# Substitutions in a minibinder against ribosomal RNA small subunit methyltransferase E

The target is ribosomal RNA small subunit methyltransferase E from Nitrospirota. The site is made largely of loops, with hydrophobic side chains from neighboring strands and several charged residues.

Target sequence: MPAFFVSSEQAVGTTIVIRGDLLRHLRTSLRVRPGEELRLTEDHVRRHRARVTSVTAEQLTASVLDTAQRPAGTAPAVILGQALLKHDQMDWVIQKATELGVAFVIPLITSRGVVRPDAARIKAQRERWNKIAFEAAQQAERWDIPEVMEPQAWPDWVGALPSAATRLLLHERRRSVPLSDIPLSEAVGEPFVLAIGPEGGWTEDETYAADQAGFRSVSLGERILRAETAALAGLTLLQGRLGQLR

The binder has 94 residues and meets the site with two helices.

Starting binder sequence: MTEEEKEEEEKGLSTLRKTIKFAEDYISNLMKNHAKKKGIKLKFNGKIIVEGNTVTLNYTPESEDPDDEQIDKIIDMYKKFHKYLKHQLKRIYR

Here is the predicted structure of the unmutated complex.
Amino acid sequence: MPAFFVSSEQAVGTTIVIRGDLLRHLRTSLRVRPGEELRLTEDHVRRHRARVTSVTAEQLTASVLDTAQRPAGTAPAVILGQALLKHDQMDWVIQKATELGVAFVIPLITSRGVVRPDAARIKAQRERWNKIAFEAAQQAERWDIPEVMEPQAWPDWVGALPSAATRLLLHERRRSVPLSDIPLSEAVGEPFVLAIGPEGGWTEDETYAADQAGFRSVSLGERILRAETAALAGLTLLQGRLGQLR
Amino acid sequence: MTEEEKEEEEKGLSTLRKTIKFAEDYISNLMKNHAKKKGIKLKFNGKIIVEGNTVTLNYTPESEDPDDEQIDKIIDMYKKFHKYLKHQLKRIYR
């Protein structure tokens, strides 16, 4: 069972009141009954073990049994720059990146990408992706939810990245250092940016812009990986090296 | 609180501040680059201030062309980032 997000506005003494979409999910899909226990993450800072006391069509109430404070997090943030993939593949990457602890996801419009976001539908696409991240964060028992930010064209994104970050471009066989071998920055705490290309890879113009912006090209071994596999493997290896998979 | 626990908390706060600065600078740069591309001047009139468990977000980018719809969209993006920032700061101070 996931750890569900709640707000402090839902806390009344030692009772947490649940309404809306979460209530519907708990009643209809999970069929939670009085006496069952829930794990509730309040305002991203406290986690309660709570016993359900009542379930009605209008609300669920639960009594807090104990509370843990969120531990300090010392690992640098990982930002994923993900070239847009076909719908199911992009959804999958967002779900898995959330499970792997990413701080932000920035969808990228790239030269060889087959997906071009429709301006009229961009808001709905972001809402869909953020809902996937929200649900995956609860399932993975994260304390926070990564934001899927506004899609950016590659040149605009590269030109906007702050200098205080380690910048990694996943690029097969072009002067690449294995991601397992990159030196970690002695400036502890600065974010890492990992850019993952579309199925068709990067153009020469795109890699040149990355080089000029201080990206280091990294690789994931000798085999050709599908784009969504590369995203998962790259994030896993990077987070492992940052101590986040211990 | 042990010395080790105090050191970890301080490192965590420093790391969070670097993440916040990255995100603020990123959004600011998106605005500046768009305005430069269109020949529009921007005026920044604030910064993020963190004092204990209080956050003051005094950051209002302004365009000298008030009818630029792209600048308005970027300003809206910055307002949404303020909401994200508030949630992240609760990690340490609540």
């Amino acid at each position: 069972m996931p750890a569900f997000f709640v707000s402090s506005e839902q806390a009344v003494g030692t009772t947490i009141v649940i309404r809306g979409d979460l209530l519907r999910h708990l009643r209809t899909s999970l069929r939670v009954r009085p006496g069952e226990e829930l794990r509730l993450t309040e305002d991203h800072v406290r986690r309660h073990r709570a016993r359900v006391t009542s379930v009605t069509a209008e609300q669920l109430t639960a009594s807090v049994l104990d509370t843990a404070q969120r531990p300090a997090g010392t690992a640098p943030a990982v930002i994923l720059g993900q070239a847009l993939l076909k719908h199911d593949q992009m959804d999958w990457v967002i779900q898995k990146a959330t499970e792997l602890g990413v701080a932000f996801v920035i969808p990228l419009i790239t030269s060889r990408g087959v997906v071009r976001p429709d301006a009229a539908r961009i808001k709905a696409q972001r809402e869909r992706w953020n809902k996937i991240a929200f649900e995956a964060a609860q399932q993975a028992e994260r304390w926070d939810i990564p934001e899927v930010m506004e899609p950016q064209a590659w040149p605009d994104w590269v030109g906007a990245l702050p200098s205080a970050a380690t910048r990694l471009l996943l690029h097969e066989r072009r002067r690449s250092v294995p991601l397992s071998d990159i030196p970690l920055s002695e400036a502890v705490g600065e974010p890492f940016v990992l850019a993952i290309g579309p199925e068709g890879g990067w153009t020469e113009d795109e890699t040149y812009a990355a080089d000029q912006a201080g990206f280091r090209s990294v690789s994931l071994g000798e085999r050709i990986l599908r784009a969504e596999t590369a995203a998962l493997a790259g994030l896993t290896l990077l987070q492992g090296r940052l101590g986040q998979l211990r | 609180m042990t010395e080790e626990e105090k050191e970890e908390e301080e490192k965590g706060l420093s790391t969070l501040r670097k993440t916040i600065k990255f995100a603020e600078d990123y959004i600011s740069n998106l605005m500046k680059n768009h305005a430069k591309k269109k020949g529009i001047k921007l005026k920044f009139n604030g910064k993020i201030i963190v004092e204990g468990n209080t956050v003051t977000l005094n950051y209002t980018p302004e365009s000298e062309d008030p009818d630029d719809e792209q600048i308005d969209k970027i300003i809206d993006m910055y307002k949404k980032f303020h909401k994200y920032l508030k949630h992240q700061l609760k990690r340490i101070y609540r």

All structures and outcomes here are computed predictions, not measurements. Every substitution is in the binder, and each variant builds on the best design so far.

## Gln70→Glu

Q: Binder Gln70, in helix 2, has no steady target contact. Does Gln70→Glu strengthen the binder's hold?

A: No, predicted binding stays roughly where it was, and the substitution is dropped. Glutamate finds no partner either, which probably explains why its charge matters little.

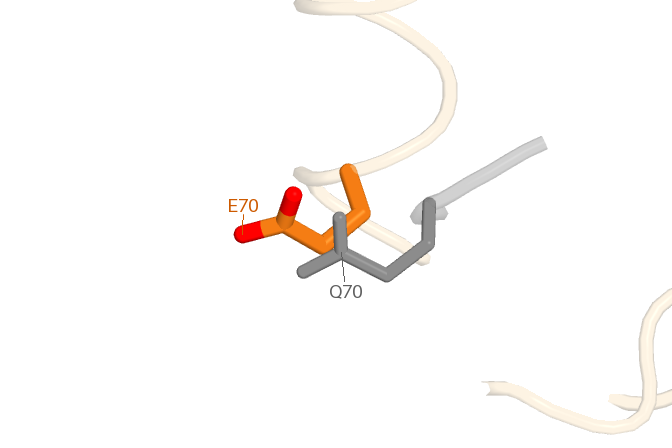
Gln70→Glu, with the old side chain gray and the new one orange; target residues, blue in other close-ups, are too distant to appear. Each close-up shows one of several predicted models, with close polar atoms joined by dashes; the description keeps to bonds found in a majority of the models.

## Thr19→Tyr + Asn29→Tyr

Q: In helix 1, Thr19 touches target Ala77 and Phe104, and Asn29 hydrogen-bonds to the backbone of target Ala160. Thr19→Tyr + Asn29→Tyr: keep or toss?

A: Toss; predicted binding worsens greatly. Tyr19 retains only Phe104, while Tyr29 lies against target Asp156, Gly159 and Ala160 without the hydrogen bond. The binder shifts, and its Tyr26 loses target Leu161 and Pro162. One or both rings may be too bulky for the original fit.

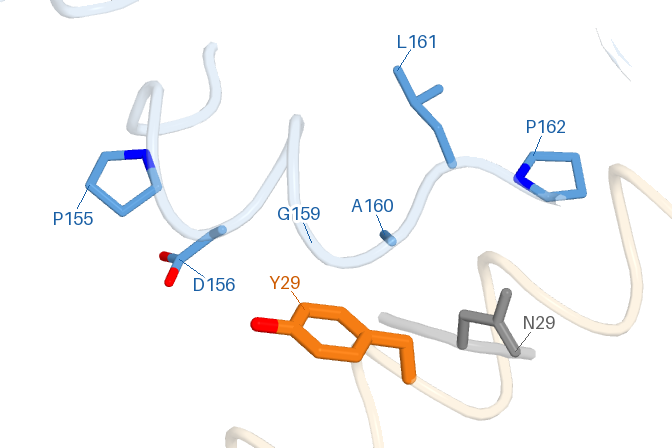
Asn29→Tyr beside target Asp156, Gly159, Ala160 and their neighbors.

## Glu8→Asp + Leu30→Asn

Q: In helix 1, Glu8 grazes target Ala72 and Thr74, and Leu30 rests against target Gln152 and Ala160. How does Glu8→Asp + Leu30→Asn compare with the best design so far?

A: It is predicted to underperform and is dropped. Asp8 remains peripheral. Asn30 trades packing for a hydrogen bond to Gln152, and binder Ala23 and Ile27 lose target Phe104 and Met149, respectively. Reduced nonpolar contact is a plausible cause, though neither substitution is tested alone.

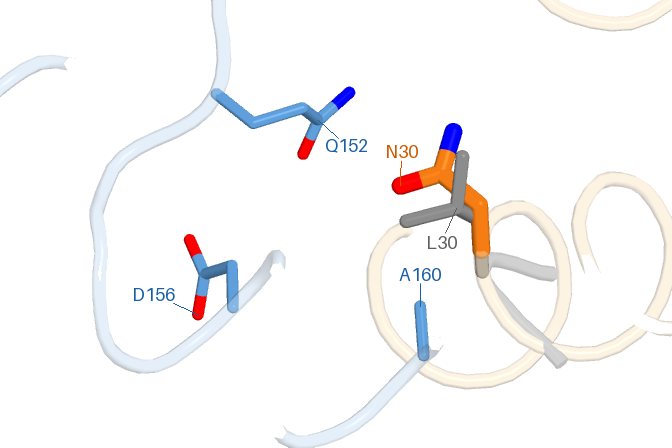
Leu30→Asn with target Gln152, Asp156 and Ala160.

## Asp25→Met + Gln88→Leu

Q: Asp25 in helix 1 touches target Pro162, and Gln88 in helix 2 just reaches target Asp144. Is the binder worse after Asp25→Met + Gln88→Leu?

A: No, it is predicted to bind about the same, so the starting design stays. Met25 keeps Pro162, Leu88 skims target Arg70 and Asp144, and binder Tyr84 loses target Phe104. The added hydrophobic surface apparently finds little to cover.

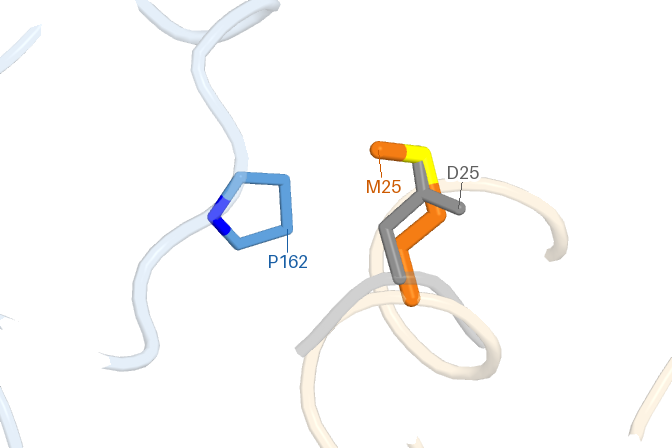
Asp25→Met next to target Pro162.

## His87→Thr + Arg91→Gly

Q: In helix 2, His87 leans on target His44, and Arg91 lies against target Arg70, another positive residue. Will His87→Thr + Arg91→Gly let the binder engage more strongly?

A: Yes, far more strongly in the prediction, and both substitutions are carried forward. Thr87 touches target His44 and Asp144, and its backbone hydrogen-bonds to Arg70. Gly91 only brushes the target loop from Arg70 to Gly73.

Binder Phe22, Lys73 and Met77 gain target Leu161, Glu150 and Met149, respectively, while helix 1 gives up some contact with target Thr74 and Ala77. Removing bulk and like charge near Arg70 may let helix 2 settle better, although this variant cannot separate the two substitutions.

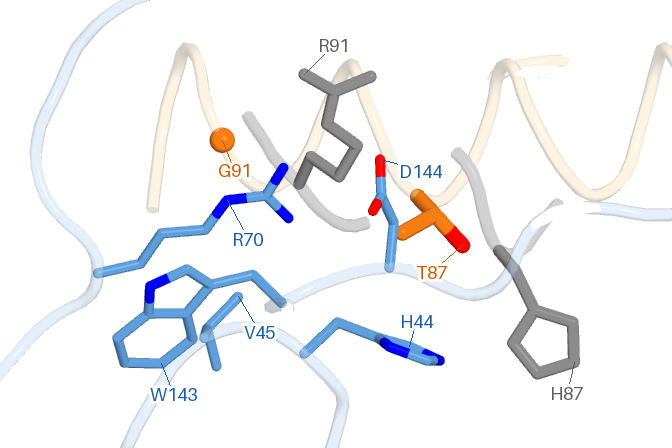
His87→Thr + Arg91→Gly among target His44, Val45, Arg70, Trp143 and Asp144.

## Lys73→His + Tyr84→Ile

Q: In helix 2, Lys73 forms a salt bridge with target Glu150, and Tyr84 covers target Ala77, Ala103 and Phe104. Does Lys73→His + Tyr84→Ile strengthen the binder's hold?

A: No, predicted binding gets much weaker, and the pair is discarded. His73 hardly reaches Glu150, Ile84 only grazes target Glu147, and binder Lys80 loses target Glu147 and Met149. Histidine is shorter than lysine and mostly neutral, while isoleucine lacks tyrosine's reach, so either could be responsible.

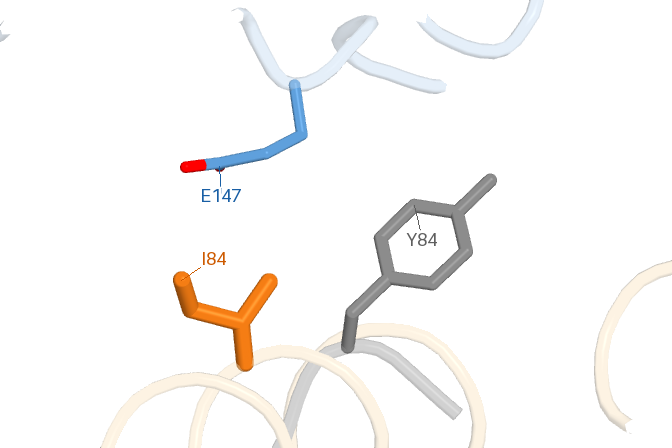
Tyr84→Ile near target Glu147, with the old binder laid onto the new pose.

## Glu8→Leu + Tyr26→His

Q: In helix 1, Glu8 now touches target Ala72 and hydrogen-bonds to the backbone of target Gly73. Binder Tyr26 nestles among target Trp157, Ala160, Leu161 and Pro162. Glu8→Leu + Tyr26→His: keep or toss?

A: Either; predicted binding is essentially unaffected, and the pair is not adopted. Leu8 keeps only Ala72. His26 loses Trp157 but retains the others and hydrogen-bonds to the Ala160 backbone, while helix 1 regains contacts with target Thr74. These gains may offset the losses.

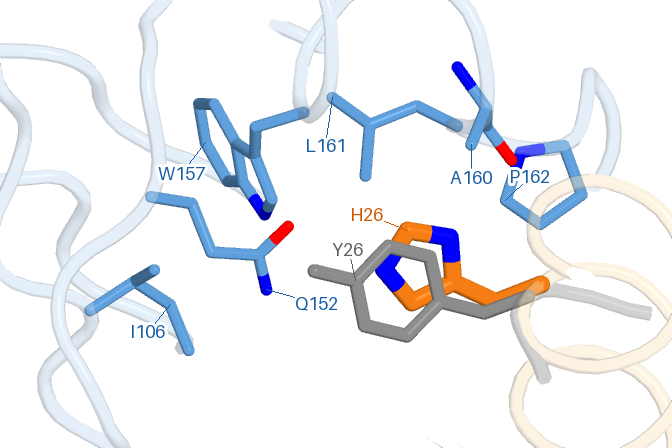
Tyr26→His with target Trp157, Ala160, Leu161, Pro162 and nearby residues.

## Lys90→Ala

Q: Lys90 in helix 2 forms a salt bridge with target Asp43 and touches target Val45. How does Lys90→Ala compare with the best design so far?

A: It is predicted to match it, so lysine stays. Ala90 loses the bridge and scarcely meets Val45, and binder Thr87 loses target Asp144. The bridge seems to add little, as is common for charge pairs exposed to water.

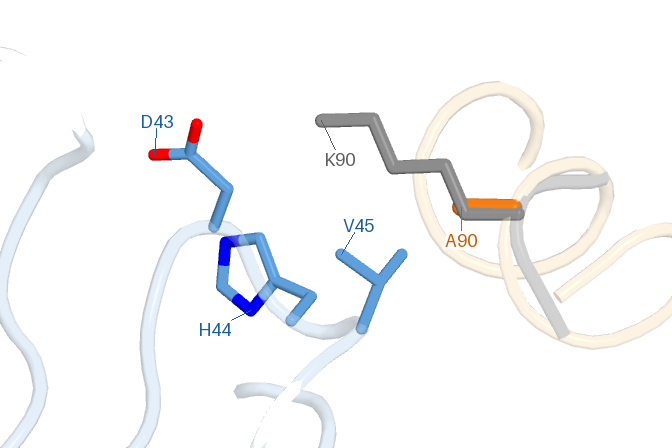
Lys90→Ala beside target Asp43, His44 and Val45.

## Gly91→Arg

Q: Gly91, late in helix 2, lightly contacts the target loop from Arg70 to Gly73. Is the binder worse after Gly91→Arg?

A: Yes, it is predicted to bind far worse, so glycine stays. Arg91 presses against target Val45 and Arg70, bringing positive charges together again. Binder Phe22 loses target Leu161, and binder Met77 loses target Met149.

Because Thr87 is unchanged, this reversal isolates position 91 as important to the earlier gain. Repulsion, crowding or both are the likely cause.

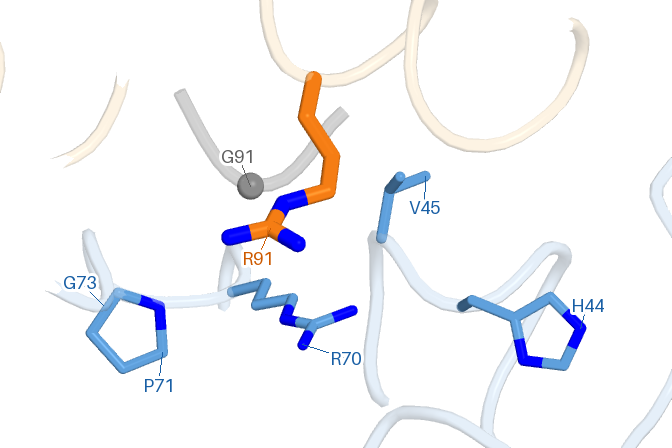
Gly91→Arg with target His44, Val45, Arg70, Pro71 and Gly73.

## Gln88→Tyr + Arg94→Asn

Q: Gln88 in helix 2 now hydrogen-bonds to target Asp144. The binder's terminal Arg94 lies along target Arg70, Pro71 and Ala72, hydrogen-bonding to the Arg70 backbone. Will Gln88→Tyr + Arg94→Asn let the binder engage more strongly?

A: No, it is modelled to engage far less strongly, and the pair is dropped. Tyr88 rests on Arg70, Asn94 just reaches target Arg46, and binder Lys80 and Phe81 lose target Met149. The lost hydrogen bonds may have helped seat helix 2, but neither substitution can be singled out.

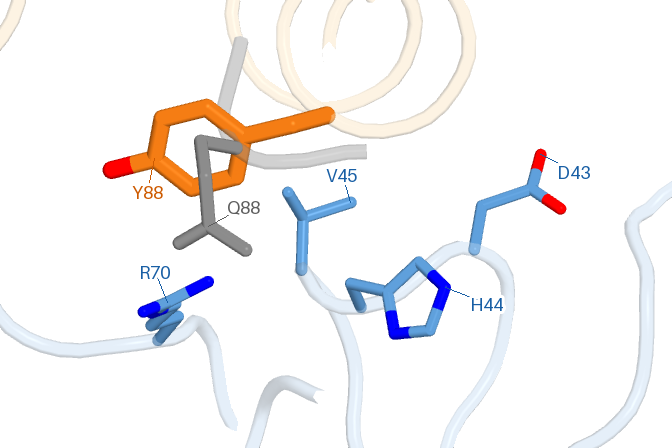
Gln88→Tyr near target Asp43, His44, Val45 and Arg70, with the old binder laid onto the new pose.

## Phe22→Asn + Ile92→Val

Q: Phe22 in helix 1 sits among target Ile79, Leu161, Pro162, Ala165, Pro191 and Val193. Ile92 in helix 2 touches target Thr74. Does Phe22→Asn + Ile92→Val strengthen the binder's hold?

A: No, predicted binding gets far weaker, and the variant is discarded. The binder cannot be placed reliably, so its new contacts are unknown. Small, polar asparagine probably suits this hydrophobic pocket poorly, though Val92 may also contribute.

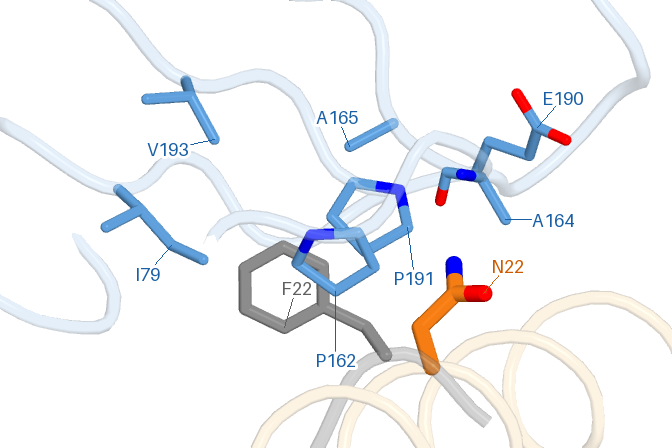
Phe22→Asn amid target Ile79, Pro162, Ala165, Pro191 and Val193, with the variant laid onto the earlier design's pose.

## Pro61→Val

Q: Pro61, in the binder's second strand, makes no lasting contact with the target. Pro61→Val: keep or toss?

A: Keep; predicted binding improves, making this the best design so far. Val61 has no steady target contact either, but binder Lys37 gains a salt bridge with target Asp156. Local contacts do not explain the gain. Valine favors strands and supplies the backbone NH that proline lacks, so it may support the binder's fold.

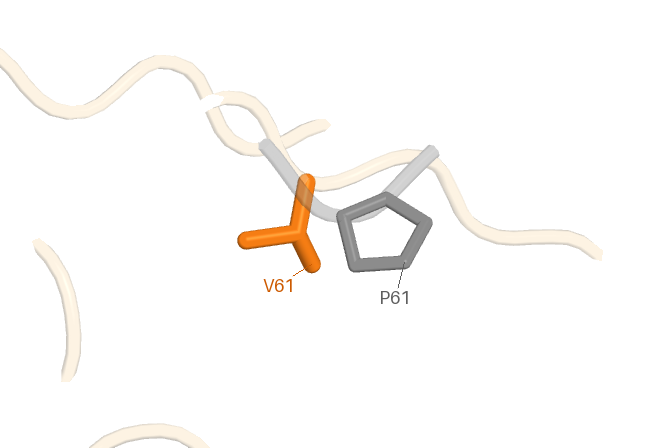
Pro61→Val, with no target residue near enough to draw.

## Thr87→Ile

Q: Thr87 in helix 2 touches target His44 and Asp144, and its backbone hydrogen-bonds to target Arg70. How does Thr87→Ile compare with the best design so far?

A: It is expected to match it, and threonine stays. Ile87 preserves all these interactions, suggesting that the threonine hydroxyl is dispensable.

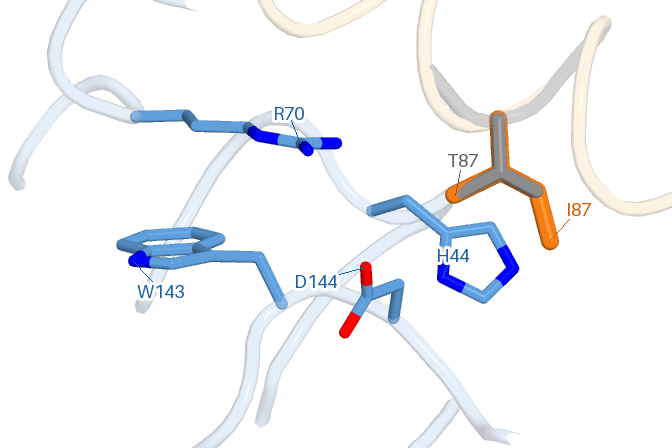
Thr87→Ile among target His44, Arg70, Trp143 and Asp144.

## Leu30→Lys

Q: Leu30 in helix 1 now rests on target Ala160. Is the binder worse after Leu30→Lys?

A: No, it is predicted to bind about the same, and leucine stays. Lys30 keeps Ala160 and hydrogen-bonds to target Gln152. Binder Tyr26 switches its hydrogen bond from target Trp157 to Gln152, and binder Met77 loses target Met149. Lysine's long carbon chain may preserve packing that the shorter asparagine could not.

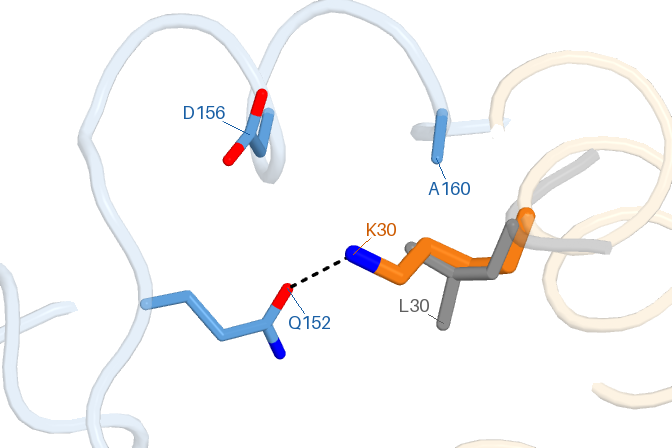
Leu30→Lys beside target Gln152, Asp156 and Ala160.

## Lys18→Ala

Q: Lys18 in helix 1 runs along target Val188, Gly189 and Glu190, hydrogen-bonding to the Val188 backbone. Will Lys18→Ala let the binder engage more strongly?

A: No, about as strongly in the prediction, so lysine stays. Ala18 loses Val188 but still meets Gly189 and Glu190. The hydrogen bond appears to contribute little.

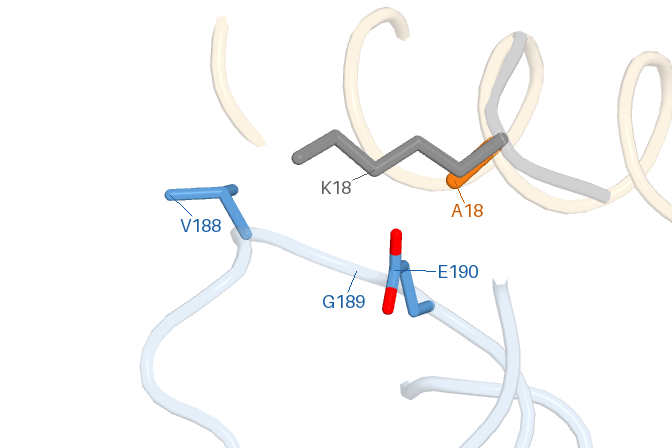
Lys18→Ala with target Val188, Gly189 and Glu190.

## Asn33→Gly + Thr87→Asp

Q: Asn33 in helix 1 hydrogen-bonds to the backbone of target Gly159. Thr87 in helix 2 contacts target His44, Arg70 and Asp144. Does Asn33→Gly + Thr87→Asp strengthen the binder's hold?

A: No, computed binding stays roughly where it was, and the pair is not adopted. Gly33 has no steady partner. Asp87 loses Asp144 but keeps His44 and the hydrogen bond to Arg70. That bond uses the binder's backbone, which may explain why quite different side chains serve here.

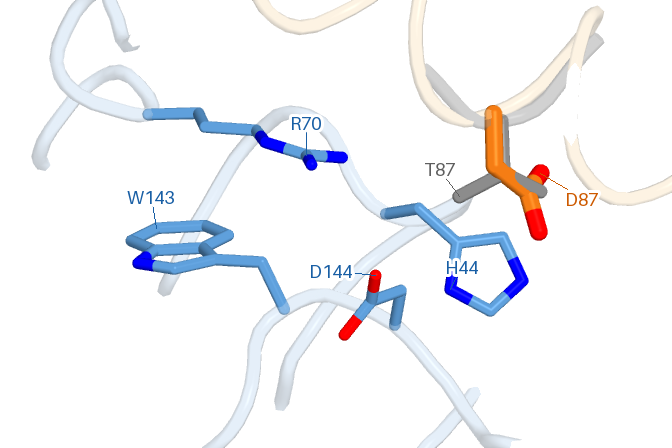
Thr87→Asp near target His44, Arg70, Trp143 and Asp144.

## The resulting design

The best design overall carries Pro61→Val + His87→Thr + Arg91→Gly. It is predicted to bind far better than the starting design, with a confidently modelled interface.

Final binder sequence: MTEEEKEEEEKGLSTLRKTIKFAEDYISNLMKNHAKKKGIKLKFNGKIIVEGNTVTLNYTVESEDPDDEQIDKIIDMYKKFHKYLKTQLKGIYR

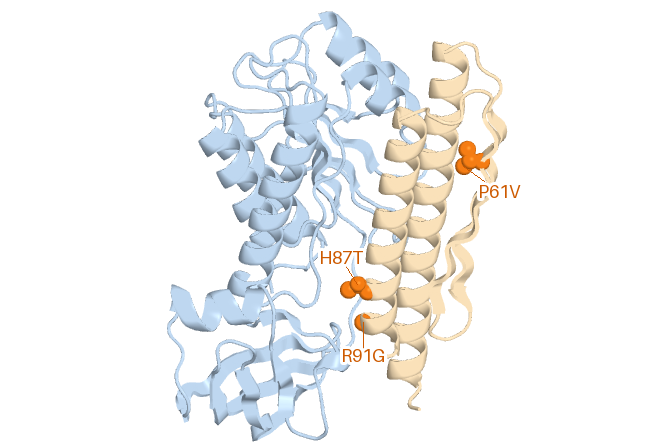
The whole final complex, with the target pale blue, the binder pale orange and side chains that differ from the start as orange spheres.

## What this target wants from a binder

On helix 1, the predictions favor a large hydrophobic residue, phenylalanine here, at position 22, in the pocket around target Ile79 and Val193. On helix 2, they favor Tyr84 against target Phe104, Lys73 paired with target Glu150, and Gln88 hydrogen-bonded to target Asp144, followed by Arg94 beside target Ala72. These preferences come from paired substitutions, so their individual weights are uncertain.

The clearest single preferences are glycine over arginine at binder position 91, near target Arg70, and valine over proline at strand position 61.

Other binder positions are more forgiving. Position 87 accepts threonine, isoleucine or aspartate, position 26 tyrosine or histidine, and position 30 leucine or lysine. Either Lys18 or Lys90 can become alanine.

The predictions disfavor a bulky positive residue at binder position 91. Less certainly, they also disfavor small polar residues at 22 or 30, a shorter side chain at 84, and tyrosines together at 19 and 29.